# Mutational analysis of a nanobody designed against a GIY-YIG nuclease family protein

The target was a GIY-YIG nuclease family protein from an unclassified Sphingobium.

Target sequence: MTDIPIAPDGEPVVYFIGWCGQDVKIGFTRHLAARLTELIKRTGCPQKLLASTPGSFASERSYHARFADDRKHGEWFNWSAGIEAEIARLNGEAAHG

Starting nanobody (numbered sequentially, not by an antibody scheme): EVQLVESGGGLVQPGGSLRLSCTTSTSISDFFAIGWYRQAPGKQRELVASILGNGKAAYADSMKGRFTISRDNARNTVFLEMNNLTTEDTAVYYCNARSFEGPTTLRPYWGQGTQVTVSS

Folding the sequences together gives this model.
Amino acid sequence: MTDIPIAPDGEPVVYFIGWCGQDVKIGFTRHLAARLTELIKRTGCPQKLLASTPGSFASERSYHARFADDRKHGEWFNWSAGIEAEIARLNGEAAHG
Amino acid sequence: EVQLVESGGGLVQPGGSLRLSCTTSTSISDFFAIGWYRQAPGKQRELVASILGNGKAAYADSMKGRFTISRDNARNTVFLEMNNLTTEDTAVYYCNARSFEGPTTLRPYWGQGTQVTVSS
Repeated sequence: MTDIPIAPDGEPVVYFIGWCGQDVKIGFTRHLAARLTELIKRTGCPQKLLASTPGSFASERSYHARFADDRKHGEWFNWSAGIEAEIARLNGEAAHG
Repeated sequence: EVQLVESGGGLVQPGGSLRLSCTTSTSISDFFAIGWYRQAPGKQRELVASILGNGKAAYADSMKGRFTISRDNARNTVFLEMNNLTTEDTAVYYCNARSFEGPTTLRPYWGQGTQVTVSS
């Protein structure tokens, strides 16, 4: 069992959050707990924190460029094997053991 | 506890086909995702294919067109059909399932692995 870390308020992270049809939002925040709560409220969906990692706006832009072919709209992406593999890597699962 | 049991591995010639099975002790729809990873000697474990809880499949680019993932919900079984195999497909193939306990707690499950060997 893995608790996906919610960084302390103010700490910059890039997050992967998804639910409903398995779309994934890749975003940046300094307020991860509040962002997850806001997304659940705004969408009415039980969003899951799929992964988070320390990062910056540059880190977020790098992910958006890397997964550009998976983009649905804005910061929302279609679920793909590439995104799934990165989520697993950030959680210490398959991509590097 | 959730258990995943793989079967269907073996020795096959290049160009050949195999079908892997992963049987779960619980309903497949209870998982956020279930699918297959593989690990070749001296390499890192890599995603091959997965099915999401809603039935949507995803494939690693190198497997696209050659591999097909499917499920039989009545039998709690996920299949990986592998066609046109090459020696580069030689690896241990692992079933992996992921579920959530609340919005931030991931629960991964791994099978024991099944060996696939592609050799002349």

All structures and binding effects here are model predictions, and experiments might show otherwise.

1. The first mutant carried L52F/N54L in CDR2, where Leu52 packed against target Gln22 and Trp79 and Asn54 grazed target Gly21 and Gln22. When these mutations were put into the binder, predicted affinity fell sharply. No reliable complex emerged, perhaps because the ring crowded Trp79 or because leucine suited a polar edge poorly. The starting design remained the parent, meaning the best design so far.

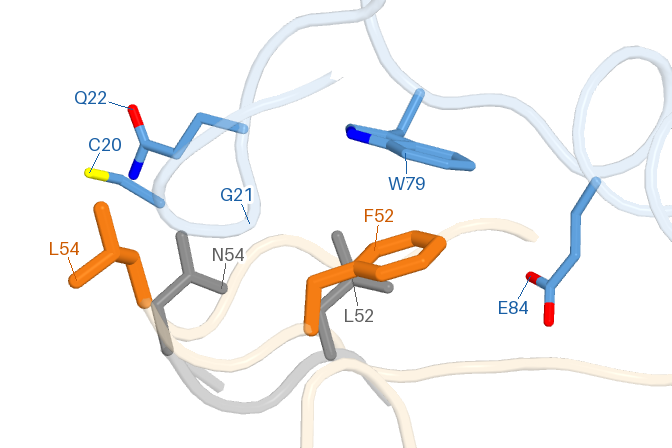
L52F/N54L near target Gly21, Gln22 and Trp79, with old side chains gray, new ones orange and target residues blue. The close-ups each come from a single predicted structure, whose polar contacts are dashed; only those that persist from model to model count as bonds in the text.

2. F32M/R98V replaced CDR1 Phe32, which lay against target Leu50 and Trp79, and CDR3 Arg98, which brushed target Glu84 and Glu93. Relative to the parent, predicted affinity decreased greatly, and the mutant was dropped. The binder could not be placed with confidence. Losing either an aromatic ring on a hydrophobic patch or a positive charge near two glutamates could have been responsible.

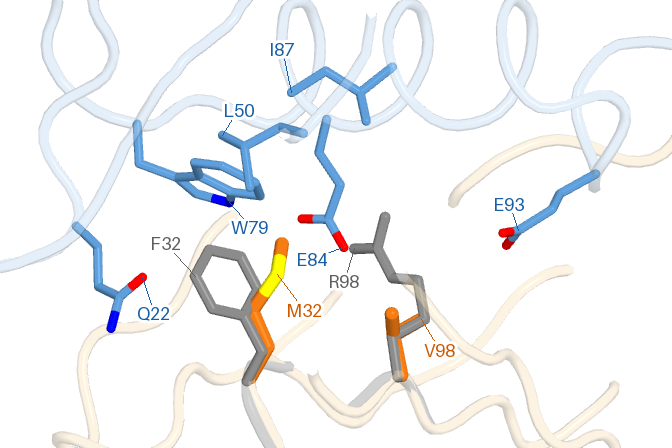
F32M/R98V, overlaid on the parent's pose, with target Leu50, Trp79, Glu84 and Glu93.

3. A33V/Y59A altered two marginal contacts, CDR1 Ala33 with target Glu84 and CDR2 Tyr59 with target Ala81. As a result, predicted affinity increased, and this mutant became the parent. Both contacts stayed marginal, while binder Phe100 and Leu106 lost their packing against target Leu49 and Ile4, respectively. The contacts did not explain the gain, and neither mutation could be credited alone.

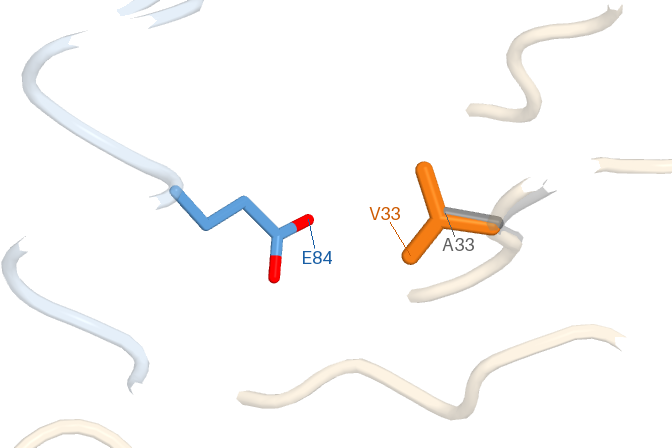
A33V beside target Glu84.

4. T105I/R107Y changed two CDR3 residues resting on target Met1, of which Thr105 also hydrogen-bonded to target Asp3. With these mutations in the binder, predicted affinity fell, and the parent was kept. Both new residues still touched Met1, but Ile105 merely packed against Asp3. Replacing a hydroxyl partner with hydrocarbon probably suited that carboxylate poorly.

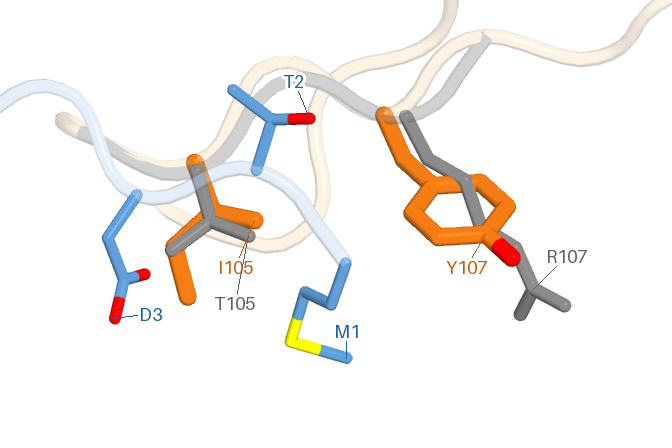
T105I/R107Y with target Met1, Thr2 and Asp3.

5. In A58W/P103S, the residues replaced were CDR2 Ala58, which sat against target Ala81, and CDR3 Pro103, whose backbone hydrogen-bonded to that of target Leu49. Predicted affinity following these mutations was far below the parent's, and they were discarded. The binding mode became uncertain. Tryptophan may have been too large for the close approach to the target helix, and serine may have loosened CDR3.

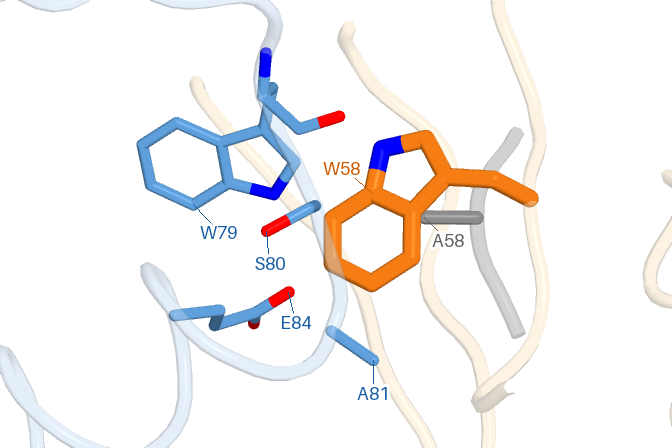
A58W near target Trp79, Ser80, Ala81 and Glu84.

6. A58P/R98Y replaced the same alanine together with Arg98, which in this parent leaned on target Ala88. As a result, predicted affinity dropped steeply, and the parent stood. No dependable pose was found. Proline could have distorted the CDR2 backbone, while tyrosine removed a positive charge from an acidic neighborhood.

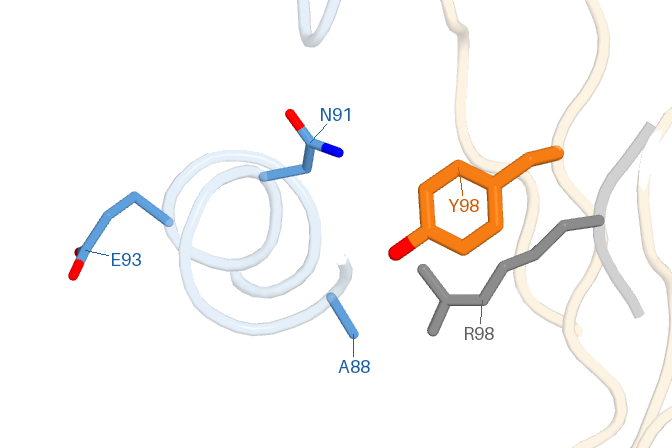
R98Y with target Ala88, Asn91 and Glu93.

7. F100Q/T104L altered two CDR3 residues. Phe100 packed against target Lys48 and Leu50, while Thr104 contacted target Ile6 and Leu49 and formed a main-chain hydrogen bond with target Ile4. When the pair was introduced, predicted affinity fell, and it was not retained. Gln100 and Gly102 now made backbone-mediated hydrogen bonds to target Lys48, Leu104 bonded to the Leu49 backbone, and Leu106 reached Leu50. This rearrangement apparently did not make up for the lost aromatic packing and Ile4 bond.

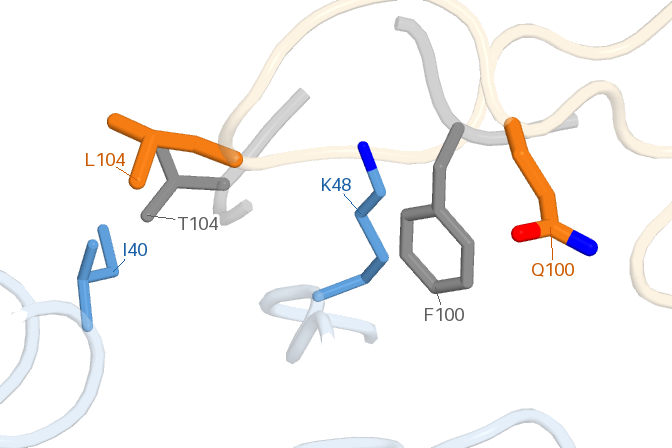
F100Q/T104L with target Ile40 and Lys48, the parent overlaid on the mutant's pose.

8. T104I changed only the threonine that contacted target Ile4, Ile6 and Leu49. Against the parent, predicted affinity decreased, and threonine was kept. Ile104 retained just the Ile6 contact. Although binder Thr105 gained packing against target Asp3, the backbone bonds from binder residues 104 and 106 to target Ile4 and Thr2 disappeared. Like leucine, the larger, nonpolar isoleucine seemed to disturb the pairing of CDR3 with the target's N-terminus.

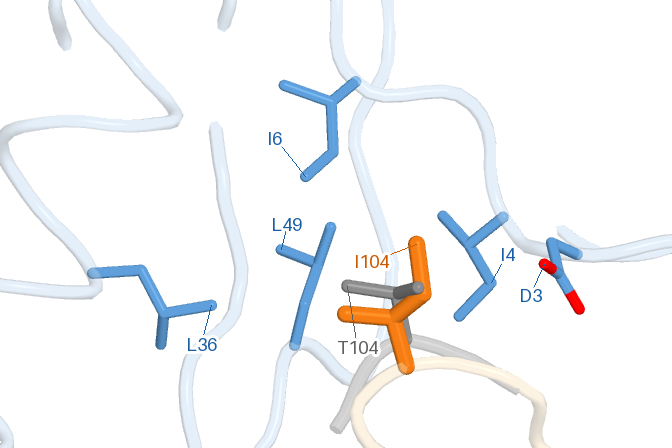
T104I among target Asp3, Ile4, Ile6, Leu36 and Leu49.

9. V33Y enlarged the CDR1 valine that only skimmed target Glu84. As a result, predicted affinity decreased greatly, and valine stayed. The mutant had no well-defined placement, suggesting that this position lacked room for an aromatic ring despite its light contact.

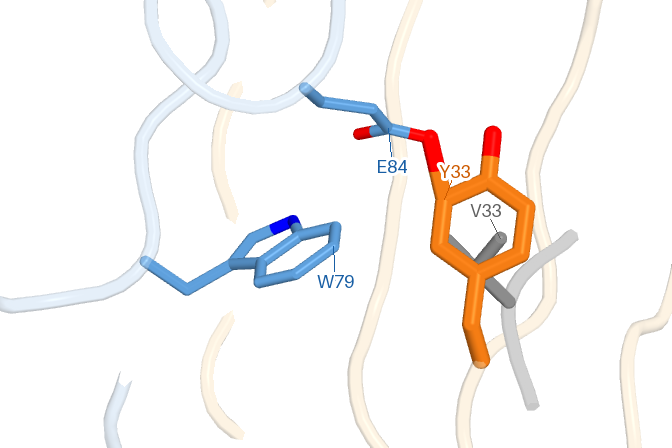
V33Y near target Trp79 and Glu84.

10. V33P/R98Y replaced that valine near target Glu84 and the arginine lying against target Ala88. Once both were in the binder, predicted affinity fell sharply, and the parent was unchanged. No credible complex was obtained. Proline may have strained the backbone at the end of CDR1, although the charge at 98 was also lost, as in mutants 2 and 6.

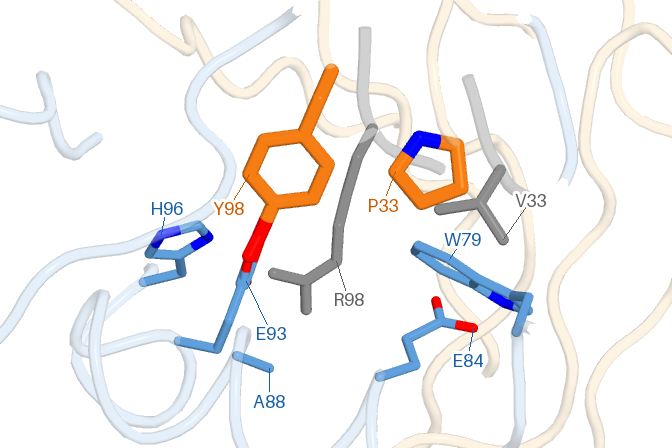
V33P/R98Y with target Trp79, Glu84, Ala88, Glu93 and His96.

11. L52I/P103W changed Leu52, which rested on target Trp79, and Pro103, backbone-bonded to target Leu49. Predicted affinity following these mutations decreased relative to the parent, which was retained. Both contacts survived, and Trp103 added packing against target Leu36, Ile40 and Lys48. The contacts thus did not account for the decline, though losing proline's rigidity or leucine's shape may have mattered.

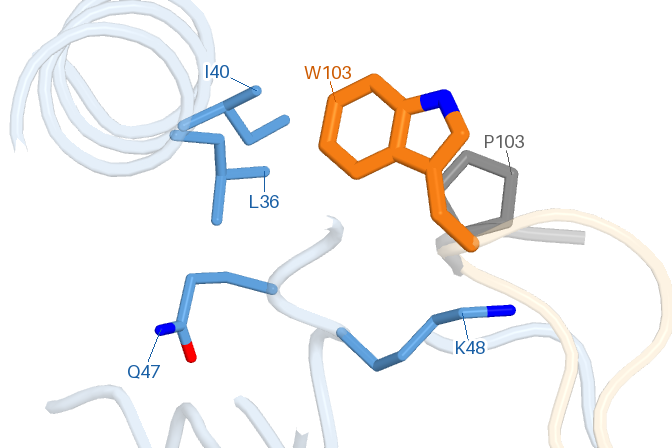
P103W with target Leu36, Ile40, Gln47 and Lys48.

12. F100Y/L106I modified Phe100, on target Lys48 and Leu50, and Leu106, whose backbone bonded to that of target Thr2. As a result, predicted affinity decreased, and the pair was set aside. Existing contacts persisted, and Ile106 gained packing against target Ile4 and Leu50. One possible cost was placing the tyrosine hydroxyl in largely nonpolar surroundings.

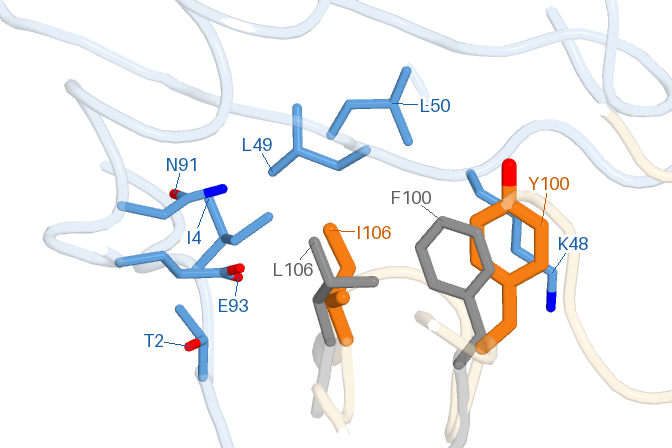
F100Y/L106I with target Thr2, Ile4, Lys48, Leu49 and Leu50.

13. V33K/R107F replaced Val33, at the fringe of target Glu84, and Arg107, which lay on target Met1. When these were put into the binder, predicted affinity fell steeply, and neither was kept. The model gave no trustworthy pose. Lysine could in principle pair with Glu84, but it may have been too long for this site. The effect of Phe107 could not be separated.

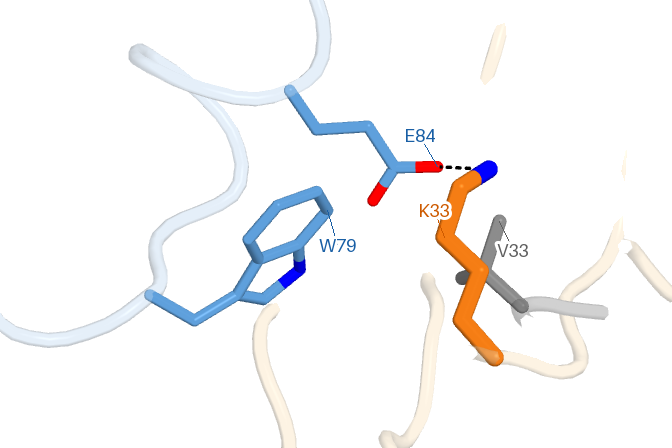
V33K near target Trp79 and Glu84.

14. G102P/R107Q changed CDR3 Gly102, in faint contact with target Lys48, and the same arginine on target Met1. Compared with the parent, predicted affinity decreased greatly, and the mutant was rejected. Gln107 still touched Met1, but Pro102 made no consistent contact. Binder Phe32 and Phe100 gained contact with target Trp19, while target Leu49 lost its bond to Pro103 and its packing with Thr104. Proline may have blocked a turn that glycine allowed.

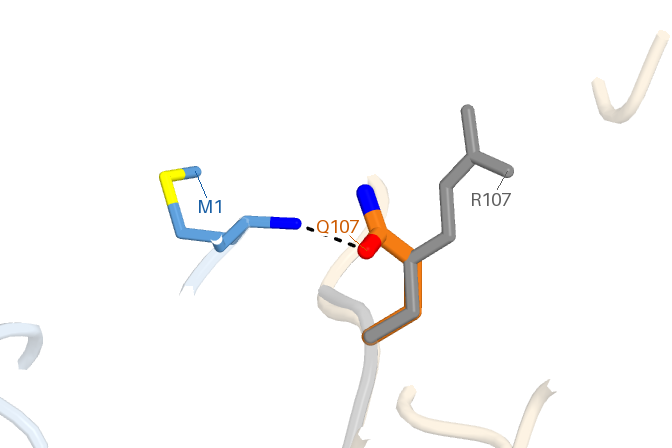
R107Q beside target Met1.

15. L106I alone replaced the leucine that was backbone-bonded to target Thr2. As a result, predicted affinity increased, and this mutant became the parent. Ile106 kept the bond and added packing against target Ile4 and Leu50, although binder Phe32 lost contact with target Trp79. The β-branched side chain probably fitted this hydrophobic patch better and favored an extended backbone. The result also implicated F100Y in the decline of mutant 12.

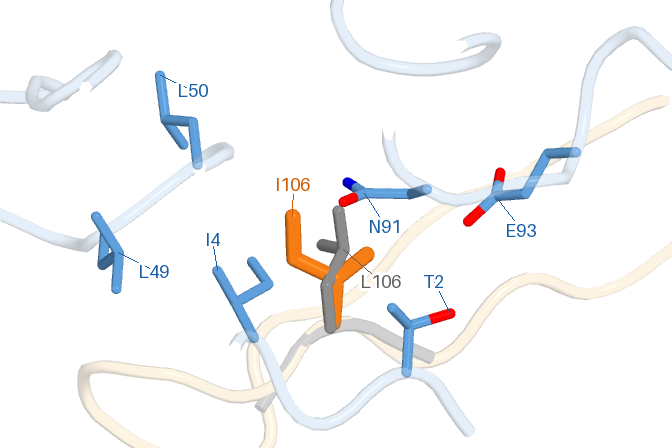
L106I with target Thr2, Ile4, Leu49 and Leu50.

16. K56R/R98K exchanged CDR2 Lys56, which had no persistent target contact, and Arg98, now lying against target Glu93. With both in the binder, predicted affinity rose, and they were carried forward. Arg56 packed against and hydrogen-bonded to target Gln22, and Lys98 formed a salt bridge with Glu93. Each preserved a positive charge while adding a polar interaction, so either could have produced the gain.

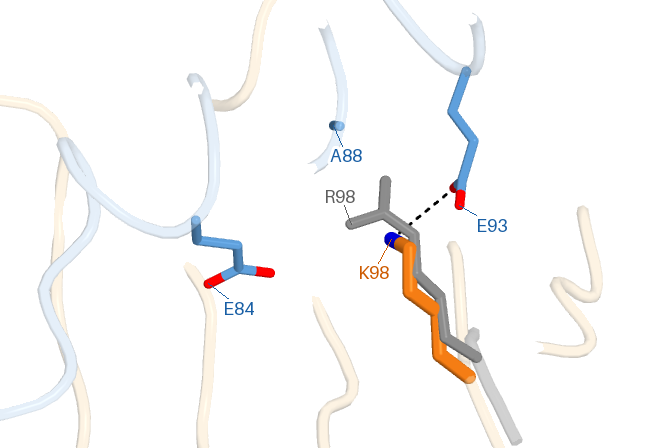
R98K with target Glu84, Ala88 and Glu93.

17. A58W/G102W replaced Ala58, against target Ser80 and Ala81, and Gly102, which grazed target Lys48. Predicted affinity following these mutations fell far below the parent's, and they were abandoned. The binder's position was unresolved. Either tryptophan may have overfilled its site, consistent with the other mutants at these positions, though neither position was ever changed alone.

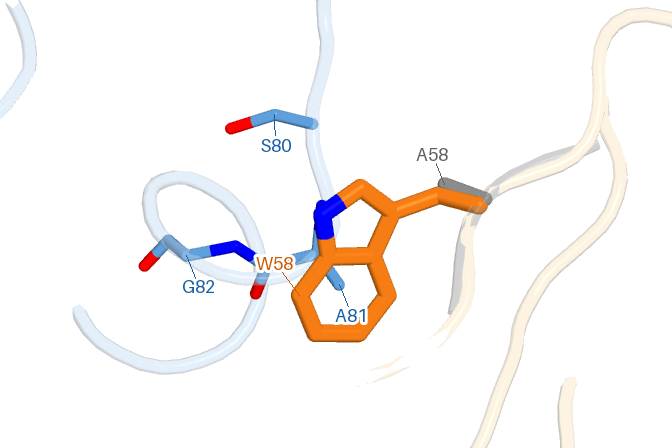
A58W, overlaid on the parent's pose, with target Ser80, Ala81 and Gly82.

18. V33A/P108L restored alanine in place of Val33, which lightly touched target Trp79 and Glu84, and replaced CDR3 Pro108, which rested on target Glu93. As a result, predicted affinity decreased, and the parent was kept. Ala33 grazed only Glu84, and Leu108 still met Glu93. Binder Asn54 took over packing against target Gln22 from Arg56, and Lys98 gained a salt bridge with Glu84. These shifts offered no clear explanation, although a poorer fit at 33 or a more flexible CDR3 was plausible.

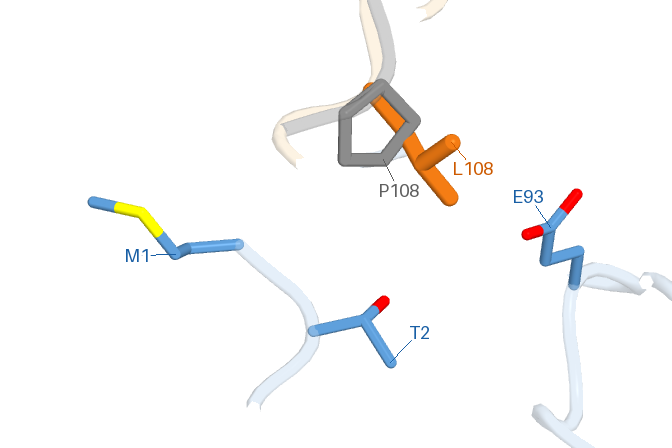
P108L with target Met1, Thr2 and Glu93.

The best design overall was mutant 16, carrying A33V/K56R/Y59A/R98K/L106I. It was predicted to bind far better than the starting nanobody, and its interface was modelled with confidence.

Final sequence: EVQLVESGGGLVQPGGSLRLSCTTSTSISDFFVIGWYRQAPGKQRELVASILGNGRAAAADSMKGRFTISRDNARNTVFLEMNNLTTEDTAVYYCNAKSFEGPTTIRPYWGQGTQVTVSS

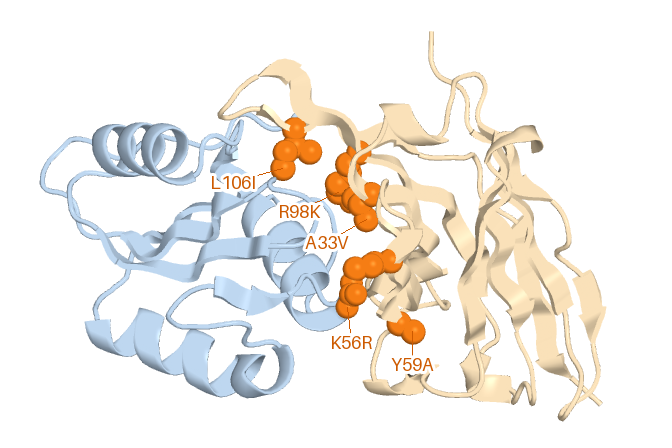
The final complex, with the target pale blue, the binder pale orange and side chains differing from the start as orange spheres.

The predictions favored a CDR3 that paired its backbone with the target, through binder Pro103, Thr104 and Ile106 to target Leu49, Ile4 and Thr2, respectively. Glycine at 102 and threonine at 104 appeared to support this arrangement, with Thr105 offering a hydroxyl to target Asp3. Hydrophobic packing came from Ile106 on target Ile4 and Leu50, from Phe100 on target Trp19, Lys48 and Leu50, and from Phe32 and Leu52 around Trp19. The target helix was met by framework Leu47, a small Ala58 and a hydrogen bond from Ser50 to target Glu84. The preferred design also placed lysine at 98 opposite target Glu93 and arginine at 56 beside target Gln22.

The predictions disfavored tyrosine at binder position 33, larger nonpolar residues at 104, and glutamine or tyrosine at 100. Mutants that removed the charge at 98, enlarged 58 or 102, or replaced Pro103, Arg107 or Pro108 also fared worse, though always alongside a second mutation. Overall, the models favored conservative changes that refined packing or added a polar bond while leaving the CDR3 backbone pairing intact.